# Replacements in a minibinder against a DUF305 protein

The surface this binder covers is mostly helical, with a positively charged patch, a nonpolar patch bordered by glutamines, and a neighboring proline-rich loop. It belongs to a DUF305 domain-containing protein from Pseudomonadota.

Target: MNMGAMKMAAPAPAPGTDPAALAAERPFLDGNDAAMSTMMAGMAVAPTGDVDKDFVDMMVPHHQGAIDMAKLELRYGTNQKLKYLAQEIIVTQQQEIAAMRLAVGEKLPPSTPSPTGTAD

Starting minibinder, 71 residues: SIKKLKKAIKKVNKEIAGYPNPDLEEVVDEMDDPEMLVDALAVVIKKSNPDSKATKEAKKVAKEFKKELKQ

The predicted pose of the binder on its target:
Amino acid sequence: MNMGAMKMAAPAPAPGTDPAALAAERPFLDGNDAAMSTMMAGMAVAPTGDVDKDFVDMMVPHHQGAIDMAKLELRYGTNQKLKYLAQEIIVTQQQEIAAMRLAVGEKLPPSTPSPTGTAD
Amino acid sequence: SIKKLKKAIKKVNKEIAGYPNPDLEEVVDEMDDPEMLVDALAVVIKKSNPDSKATKEAKKVAKEFKKELKQ
Repeated sequence: MNMGAMKMAAPAPAPGTDPAALAAERPFLDGNDAAMSTMMAGMAVAPTGDVDKDFVDMMVPHHQGAIDMAKLELRYGTNQKLKYLAQEIIVTQQQEIAAMRLAVGEKLPPSTPSPTGTAD
Repeated sequence: SIKKLKKAIKKVNKEIAGYPNPDLEEVVDEMDDPEMLVDALAVVIKKSNPDSKATKEAKKVAKEFKKELKQ
């Protein structure tokens, strides 16, 4: 199985799951699938023979995927503790992205949102 | 009033990672809940340089609005 190329519909819900709740959850699930797909595509980098460079090249898109998913929790979630944690994820993992890039001698590019399910 | 919160968050945002972060700005722009905005401001303050002018100003804004939300 090639996980980096996989595009899948959402998994079947567990038995007994409320169909109305699933319908309301659809925008979160779609956004989450898009964030996952973007993250996996970005992590499929060609190795350079430099472990530190390869770590950063893979961990940056991994962190961006976590940020994208945290944005979905803020938009669609109702649990205030989870929403606070999602805000911390966004801020902290962007700091880690910047730190990783600087550590391997890269410039700080403008951060761009993942193209996850937000096209008009 | 929430415009003051959003402005303070964005000021600190520019200092947190040494570059403007469009993901944080997008989230803040879409946020209409004052309690969530006060929380967002607290998060950026926590992760920022405590000695910066933007962070010091943001702390004052956070304190002011946290008191207002509890009234």

All structures and effects on binding here are a model's estimates, not measurements. Each mutant is built on, and compared with, the best design so far. Residues mentioned with numbers below 60 are the binder's; higher numbers are the target's.

## p.Asp39Asn, p.Lys47Arg

In helix 3, Asp39 rests on target Tyr84, while Lys47 touches Val91 and makes a backbone hydrogen bond with Gln95. Do these replacements tend to improve or spoil predicted binding?

Prediction: They tend to improve it, and both are kept. Asn39 adds a hydrogen bond to Gln87, and Arg47 adds a salt bridge to Glu88 and packing on Thr92. Either could explain the gain.

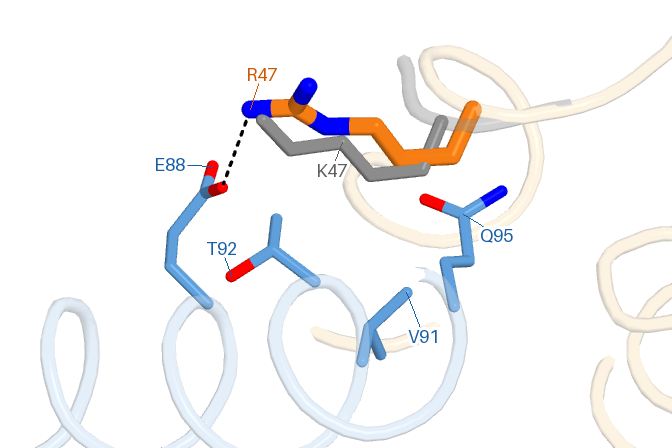
The site of p.Lys47Arg, with the old side chain gray, the new one orange, and target Glu88, Val91, Thr92 and Gln95 blue. Here and below, any dashes link polar atoms that lie close in one sampled model; the discussion ignores those that don't recur across predictions.

## p.Tyr19Leu, p.Glu30Ala, p.Arg47Pro

Loop residue Tyr19 hydrogen-bonds to target Gln94 and touches Leu108 and Pro109. Glu30 in helix 2 pairs with Arg75, and Arg47 with Glu88. Describe the change in predicted affinity.

Prediction: It falls sharply. Leu19 retains only Pro109, both salt bridges disappear, and proline may also distort helix 3.

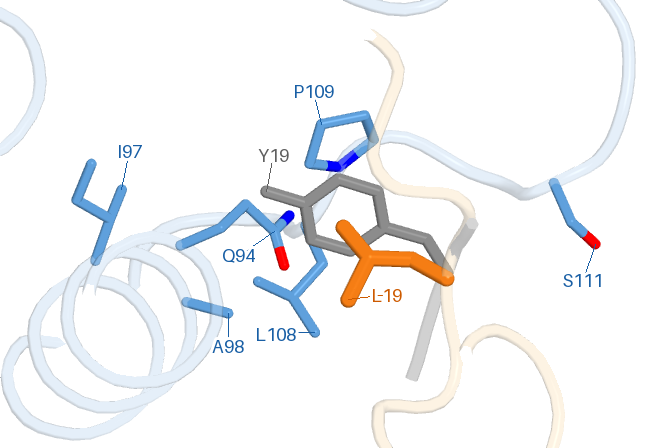
p.Tyr19Leu beside target Gln94, Leu108 and Pro109.

## p.Ala17Leu, p.Pro22Glu, p.Met36Leu, p.Arg47Lys

Ala17 in helix 1 and Pro22 in helix 2 only graze the target. Met36 in helix 3 lies against Lys83, Tyr84 and Gln87, and Arg47 pairs with Glu88. Is it true that predicted binding would be unaffected?

Prediction: No, it would rise, and all four carry forward. Leu17 packs against Gln94 and Gln95, Leu36 reaches Gln80, and Glu22 makes no lasting contact. The new packing may outweigh the salt bridge that Lys47 gives up.

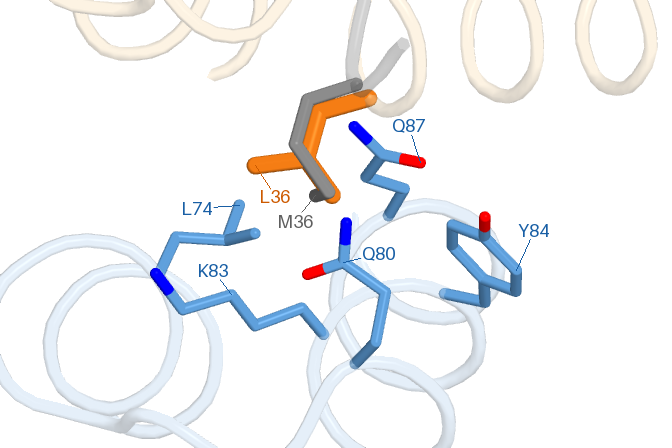
p.Met36Leu among target Gln80, Lys83, Tyr84 and Gln87.

## p.Asn13Thr, p.Tyr19His, p.Glu26Arg, p.Val27Phe

Asn13 in helix 1 brushes target Val91, and Tyr19 lies on Ala98, Leu108 and Pro109. In helix 2, Glu26 pairs with Lys71 and Arg75, while Val27 touches Lys71, Leu74 and Ile90. Do these replacements hurt modelled binding?

Prediction: Yes, badly, and the model cannot place the binder reliably. Arg26 would face two positive charges, and Phe27 may be too bulky.

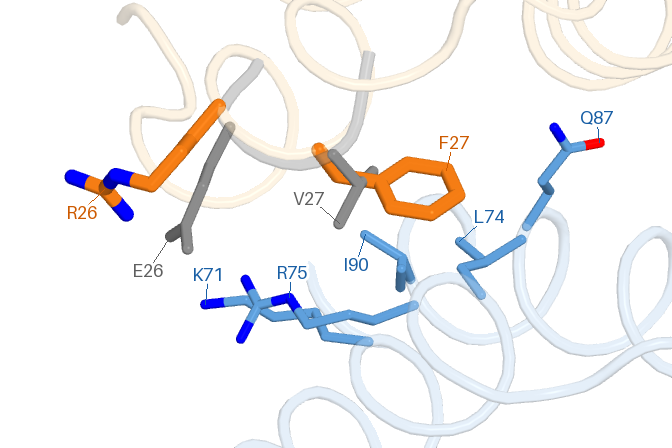
p.Val27Phe and p.Glu26Arg overlaid on the earlier pose, near target Lys71, Leu74 and Arg75.

## p.Ile16Leu, p.Leu24Lys, p.Glu26Lys

Ile16 in helix 1 touches target Gln95. In helix 2, Leu24 covers Ile90 and Val91, and Glu26 holds its two salt bridges. Is this mutant expected to weaken or strengthen the association?

Prediction: It weakens it greatly, leaving no dependable pose. Lysine probably suits neither the nonpolar patch nor the positive one.

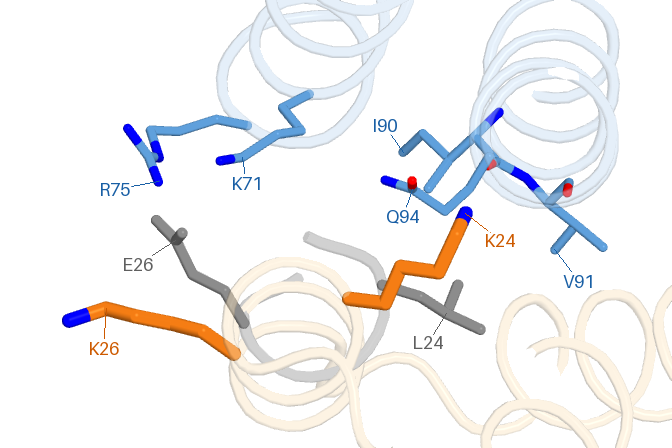
p.Leu24Lys and p.Glu26Lys overlaid on the earlier pose, near target Lys71, Arg75, Ile90 and Val91.

## p.Asn13Phe, p.Glu30Met

Asn13 hardly reaches target Val91, and Glu30 pairs with Arg75. Does this mutant tend to improve or spoil predicted binding?

Prediction: It tends to spoil it severely. Phe13 packs on Val91 and Gln94, but Leu24 loses Ile90 and Val91, and Met30 touches Arg75 without a salt bridge. New hydrogen bonds elsewhere apparently cannot compensate.

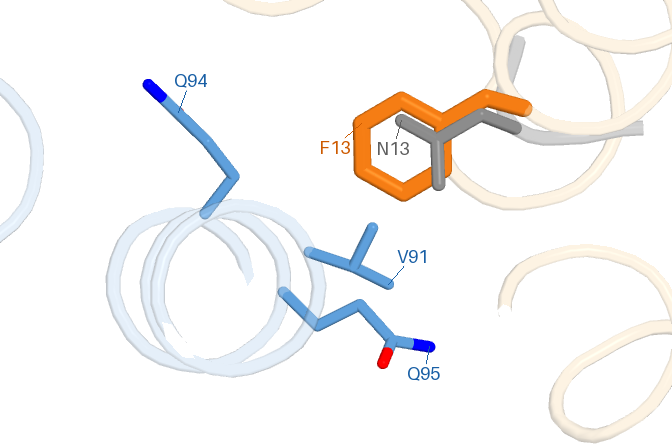
p.Asn13Phe beside target Val91, Gln94 and Gln95.

## p.Leu17Phe, p.Asn21His, p.Leu36Lys

Leu17 and loop residue Asn21 both touch target Gln94. Leu36 sits against Gln80, Lys83 and Tyr84. How does predicted affinity change?

Prediction: It falls steeply, and the binder's placement becomes uncertain. Lys36 may be repelled by Lys83, and the two new rings may crowd Gln94.

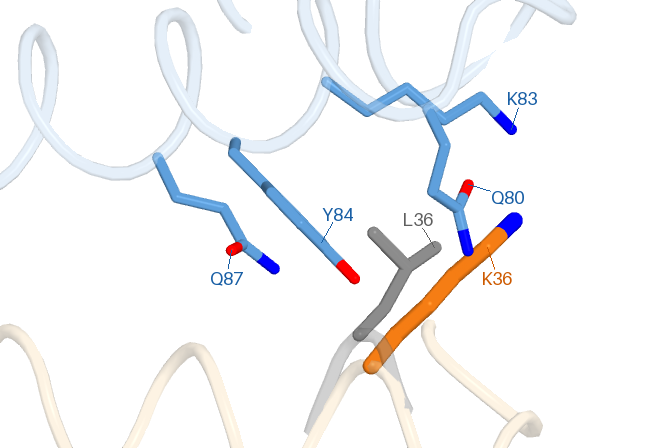
p.Leu36Lys overlaid on the earlier pose, near target Gln80, Lys83 and Tyr84.

## p.Asp23Glu, p.Asn39Leu, p.Lys47His

Asp23 in helix 2 hydrogen-bonds to target Gln64 and pairs with Lys71, close to the like-charged Asp68. Asn39 bonds to Gln87, and Lys47 touches Val91. Would predicted binding stay the same?

Prediction: No, it would drop a long way, with no trustworthy pose. Glu23 keeps the charge but may be too long, and leucine's side chain cannot hydrogen-bond to Gln87.

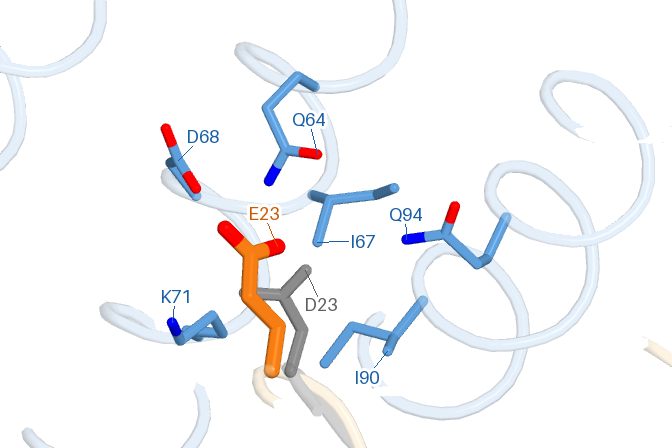
p.Asp23Glu overlaid on the earlier pose, near target Gln64, Asp68 and Lys71.

## p.Asp23Ala, p.Glu35Phe, p.Lys46Tyr

Asp23 engages target Gln64 and Lys71. In helix 3, Glu35 skims Gln80 and Tyr84, and Lys46 pairs with Glu88. Does this mutant hurt computed binding?

Prediction: Yes, heavily, and the model settles on no clear arrangement. Removing the charged partners of both Lys71 and Glu88 is a plausible cause.

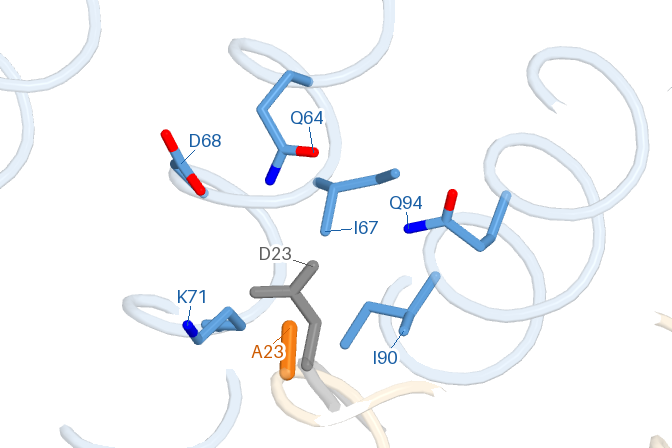
p.Asp23Ala overlaid on the earlier pose, near target Gln64, Ile67 and Lys71.

## p.Glu26Asp, p.Glu30Lys

Both glutamates pair with target Arg75, and Glu26 also with Lys71. Is the modelled association weaker or stronger?

Prediction: It is much weaker. The shorter Asp26 reaches only Lys71, and Lys30 puts a positive charge beside Arg75. That arginine loses both partners, which probably explains much of the drop.

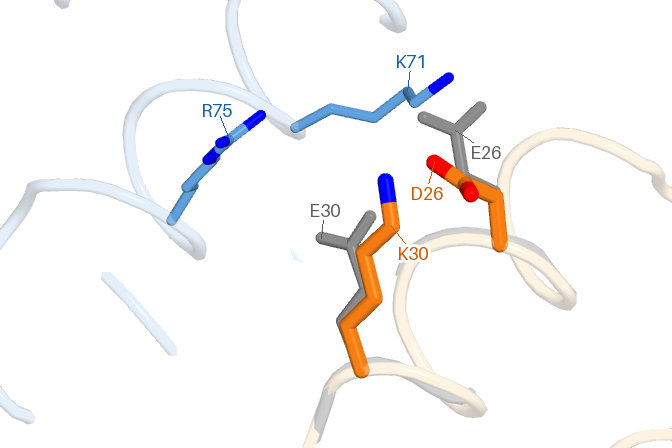
p.Glu26Asp and p.Glu30Lys facing target Lys71 and Arg75.

## p.Asn13Phe, p.Met31Ile

Asn13 makes slight contact with target Val91, as loop residue Met31 does with Leu74 and Gln87. Do these replacements tend to improve or spoil predicted binding?

Prediction: They tend to spoil it greatly. Ile31 only grazes Gln87. Phe13 again settles on Val91 and Gln94, and Leu24 again loses Ile90 and Val91. The repetition suggests that the ring pushes Leu24 off its patch, although neither mutant tests Phe13 alone.

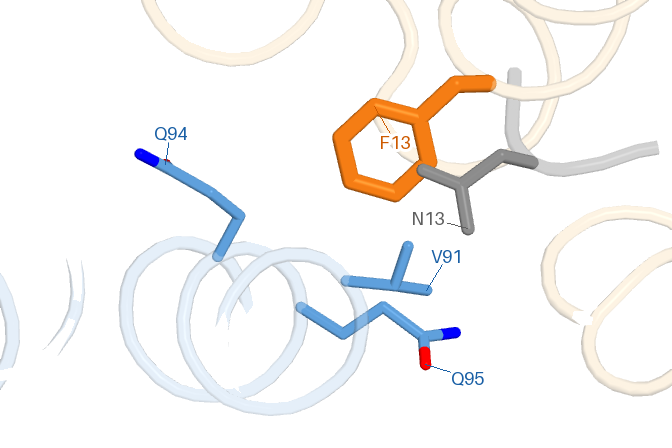
p.Asn13Phe with target Val91, Gln94 and Gln95.

## p.Glu26Asn, p.Glu30Lys, p.Lys46Leu

These positions form salt bridges with target Lys71, Arg75 and Glu88. Describe the effect on predicted affinity.

Prediction: It falls sharply, and no reliable complex emerges. None of the new side chains can keep its predecessor's charge pairing, and Lys30 likely adds repulsion.

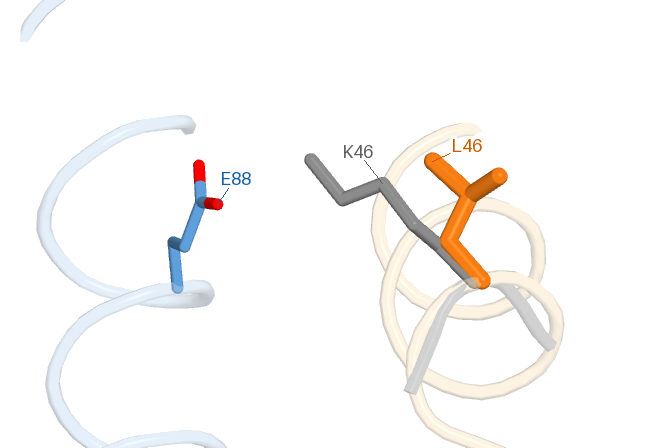
p.Lys46Leu overlaid on the earlier pose, near target Glu88.

## p.Tyr19Phe, p.Leu36Trp, p.Val43Ile

Tyr19 rests on target Ala98, Leu108 and Pro109, and Leu36 on Gln80, Lys83 and Tyr84. Val43 in helix 3 touches Glu88 and Val91. Is it true that predicted binding would be unchanged?

Prediction: No, it would drop substantially. Phe19 keeps its packing and Ile43 adds Gln87, but Trp36 touches only Gln87. Tryptophan may be too large for the space leucine fills.

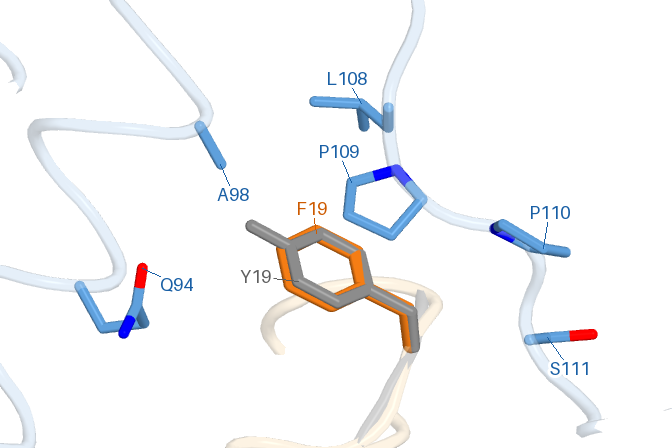
p.Tyr19Phe beside target Ala98, Leu108 and Pro109.

## p.Asp23Glu, p.Val27Ala, p.Asp33Ile, p.Lys47Glu

Asp23 pairs with target Lys71, and Val27 touches Lys71, Leu74 and Ile90. Loop residue Asp33 hydrogen-bonds to Gln80, and Lys47 rests on Val91. Do these replacements hurt predicted binding?

Prediction: Yes, severely, and the pose is left in doubt. Ala27 offers less packing surface, Ile33 lacks a polar side chain, and Glu47 may be repelled by Glu88.

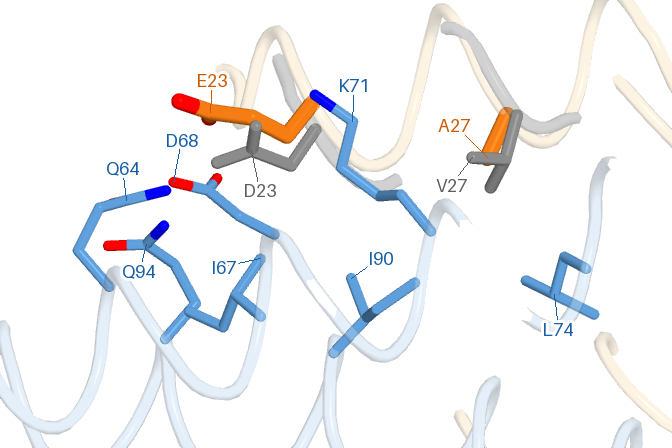
p.Asp23Glu and p.Val27Ala overlaid on the earlier pose, near target Gln64, Lys71 and Leu74.

## p.Asp29Glu, p.Lys47Arg, p.Ala54Leu

Asp29 in helix 2 and Ala54 in helix 4 have no lasting target contact, while Lys47 touches Val91. Is this mutant expected to weaken or strengthen the association?

Prediction: It strengthens it and becomes the best design so far. Arg47 regains the Glu88 salt bridge and packs on Thr92 and Gln95. It is the likeliest contributor, though Glu29 and Leu54, still off the interface, could act indirectly.

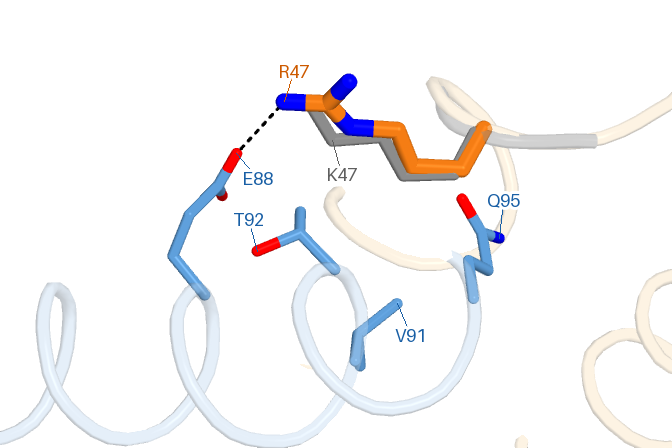
p.Lys47Arg among target Glu88, Thr92 and Gln95.

## p.Glu22Arg, p.Leu24Met, p.Asn39Asp, p.Ala40Glu

Glu22 has no steady partner, and Leu24 covers target Ile90 and Val91. Asn39 hydrogen-bonds to Gln87, and neighboring Ala40 makes a backbone bond with it. Does this mutant tend to improve or spoil predicted binding?

Prediction: It tends to spoil it badly. Arg22 stays free, Met24 keeps the packing, and Glu40 bonds to Gln87 as Asp39 lets go. Elsewhere, Glu26 loses Arg75 and Leu36 loses Tyr84. These shifts do not fully explain so large a drop.

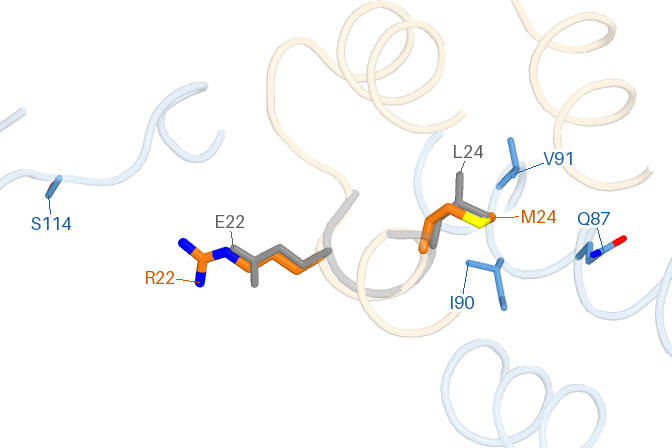
p.Leu24Met and p.Glu22Arg with target Gln87, Ile90 and Val91.

## p.Leu17Phe, p.Leu24Ala, p.Glu35Met

Leu17 packs on target Gln94 and Gln95, and Leu24 on Ile90 and Val91, while Glu35 skirts Gln80 and Tyr84. What happens to predicted affinity?

Prediction: It falls steeply, with no convincing placement. Ala24 is probably too small to cover the nonpolar patch, and Phe17 may fit poorly.

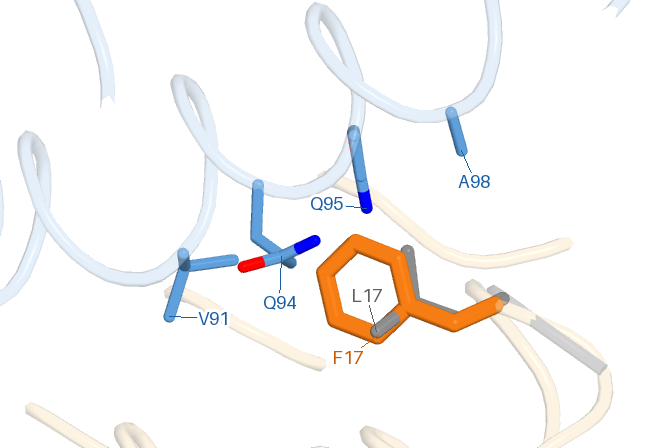
p.Leu17Phe overlaid on the earlier pose, near target Gln94 and Gln95.

## The final design

The best design overall carries p.Ala17Leu, p.Pro22Glu, p.Asp29Glu, p.Met36Leu, p.Asp39Asn, p.Lys47Arg and p.Ala54Leu. It is predicted to bind far better than the start, with a confidently modelled interface.

Final sequence: SIKKLKKAIKKVNKEILGYPNEDLEEVVEEMDDPELLVNALAVVIKRSNPDSKLTKEAKKVAKEFKKELKQ

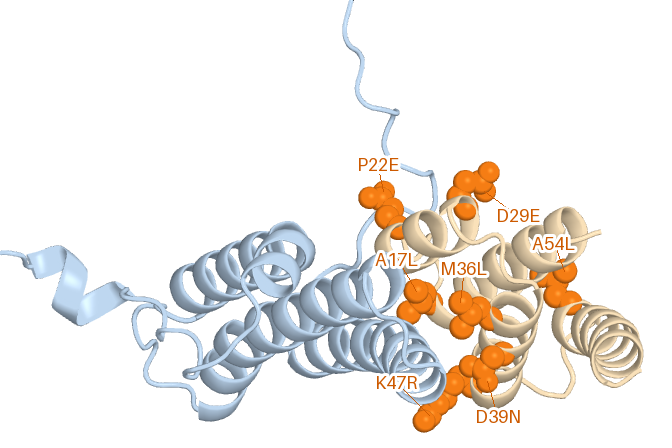
The final complex, with the target pale blue, the binder pale orange, and side chains that differ from the start as orange spheres.

## What this target wants

Every mutant combines replacements, so individual preferences are inferences. The predictions favor acidic side chains facing target Lys71 and Arg75: aspartate at binder position 23 and glutamates at 26 and 30. Target Glu88 suits a positive partner such as Arg47, and Gln87 a hydrogen-bonding partner such as Asn39.

For packing, they favor moderately sized aliphatic residues: Leu24 on target Ile90 and Val91, Val27 on Leu74, Val43 on Val91, Leu17 against Gln94 and Gln95, and Leu36 against Lys83 and Tyr84. Tyr19 supplies a ring for Leu108 and Pro109.

The predictions argue against positive charge at binder positions 24, 26, 30 and 36, alanine at 23, 24 or 27, and proline or glutamate at 47. Large rings at 13, 17, 27 and 36 appear only in mutants predicted to bind much worse, even where the ring makes new contacts.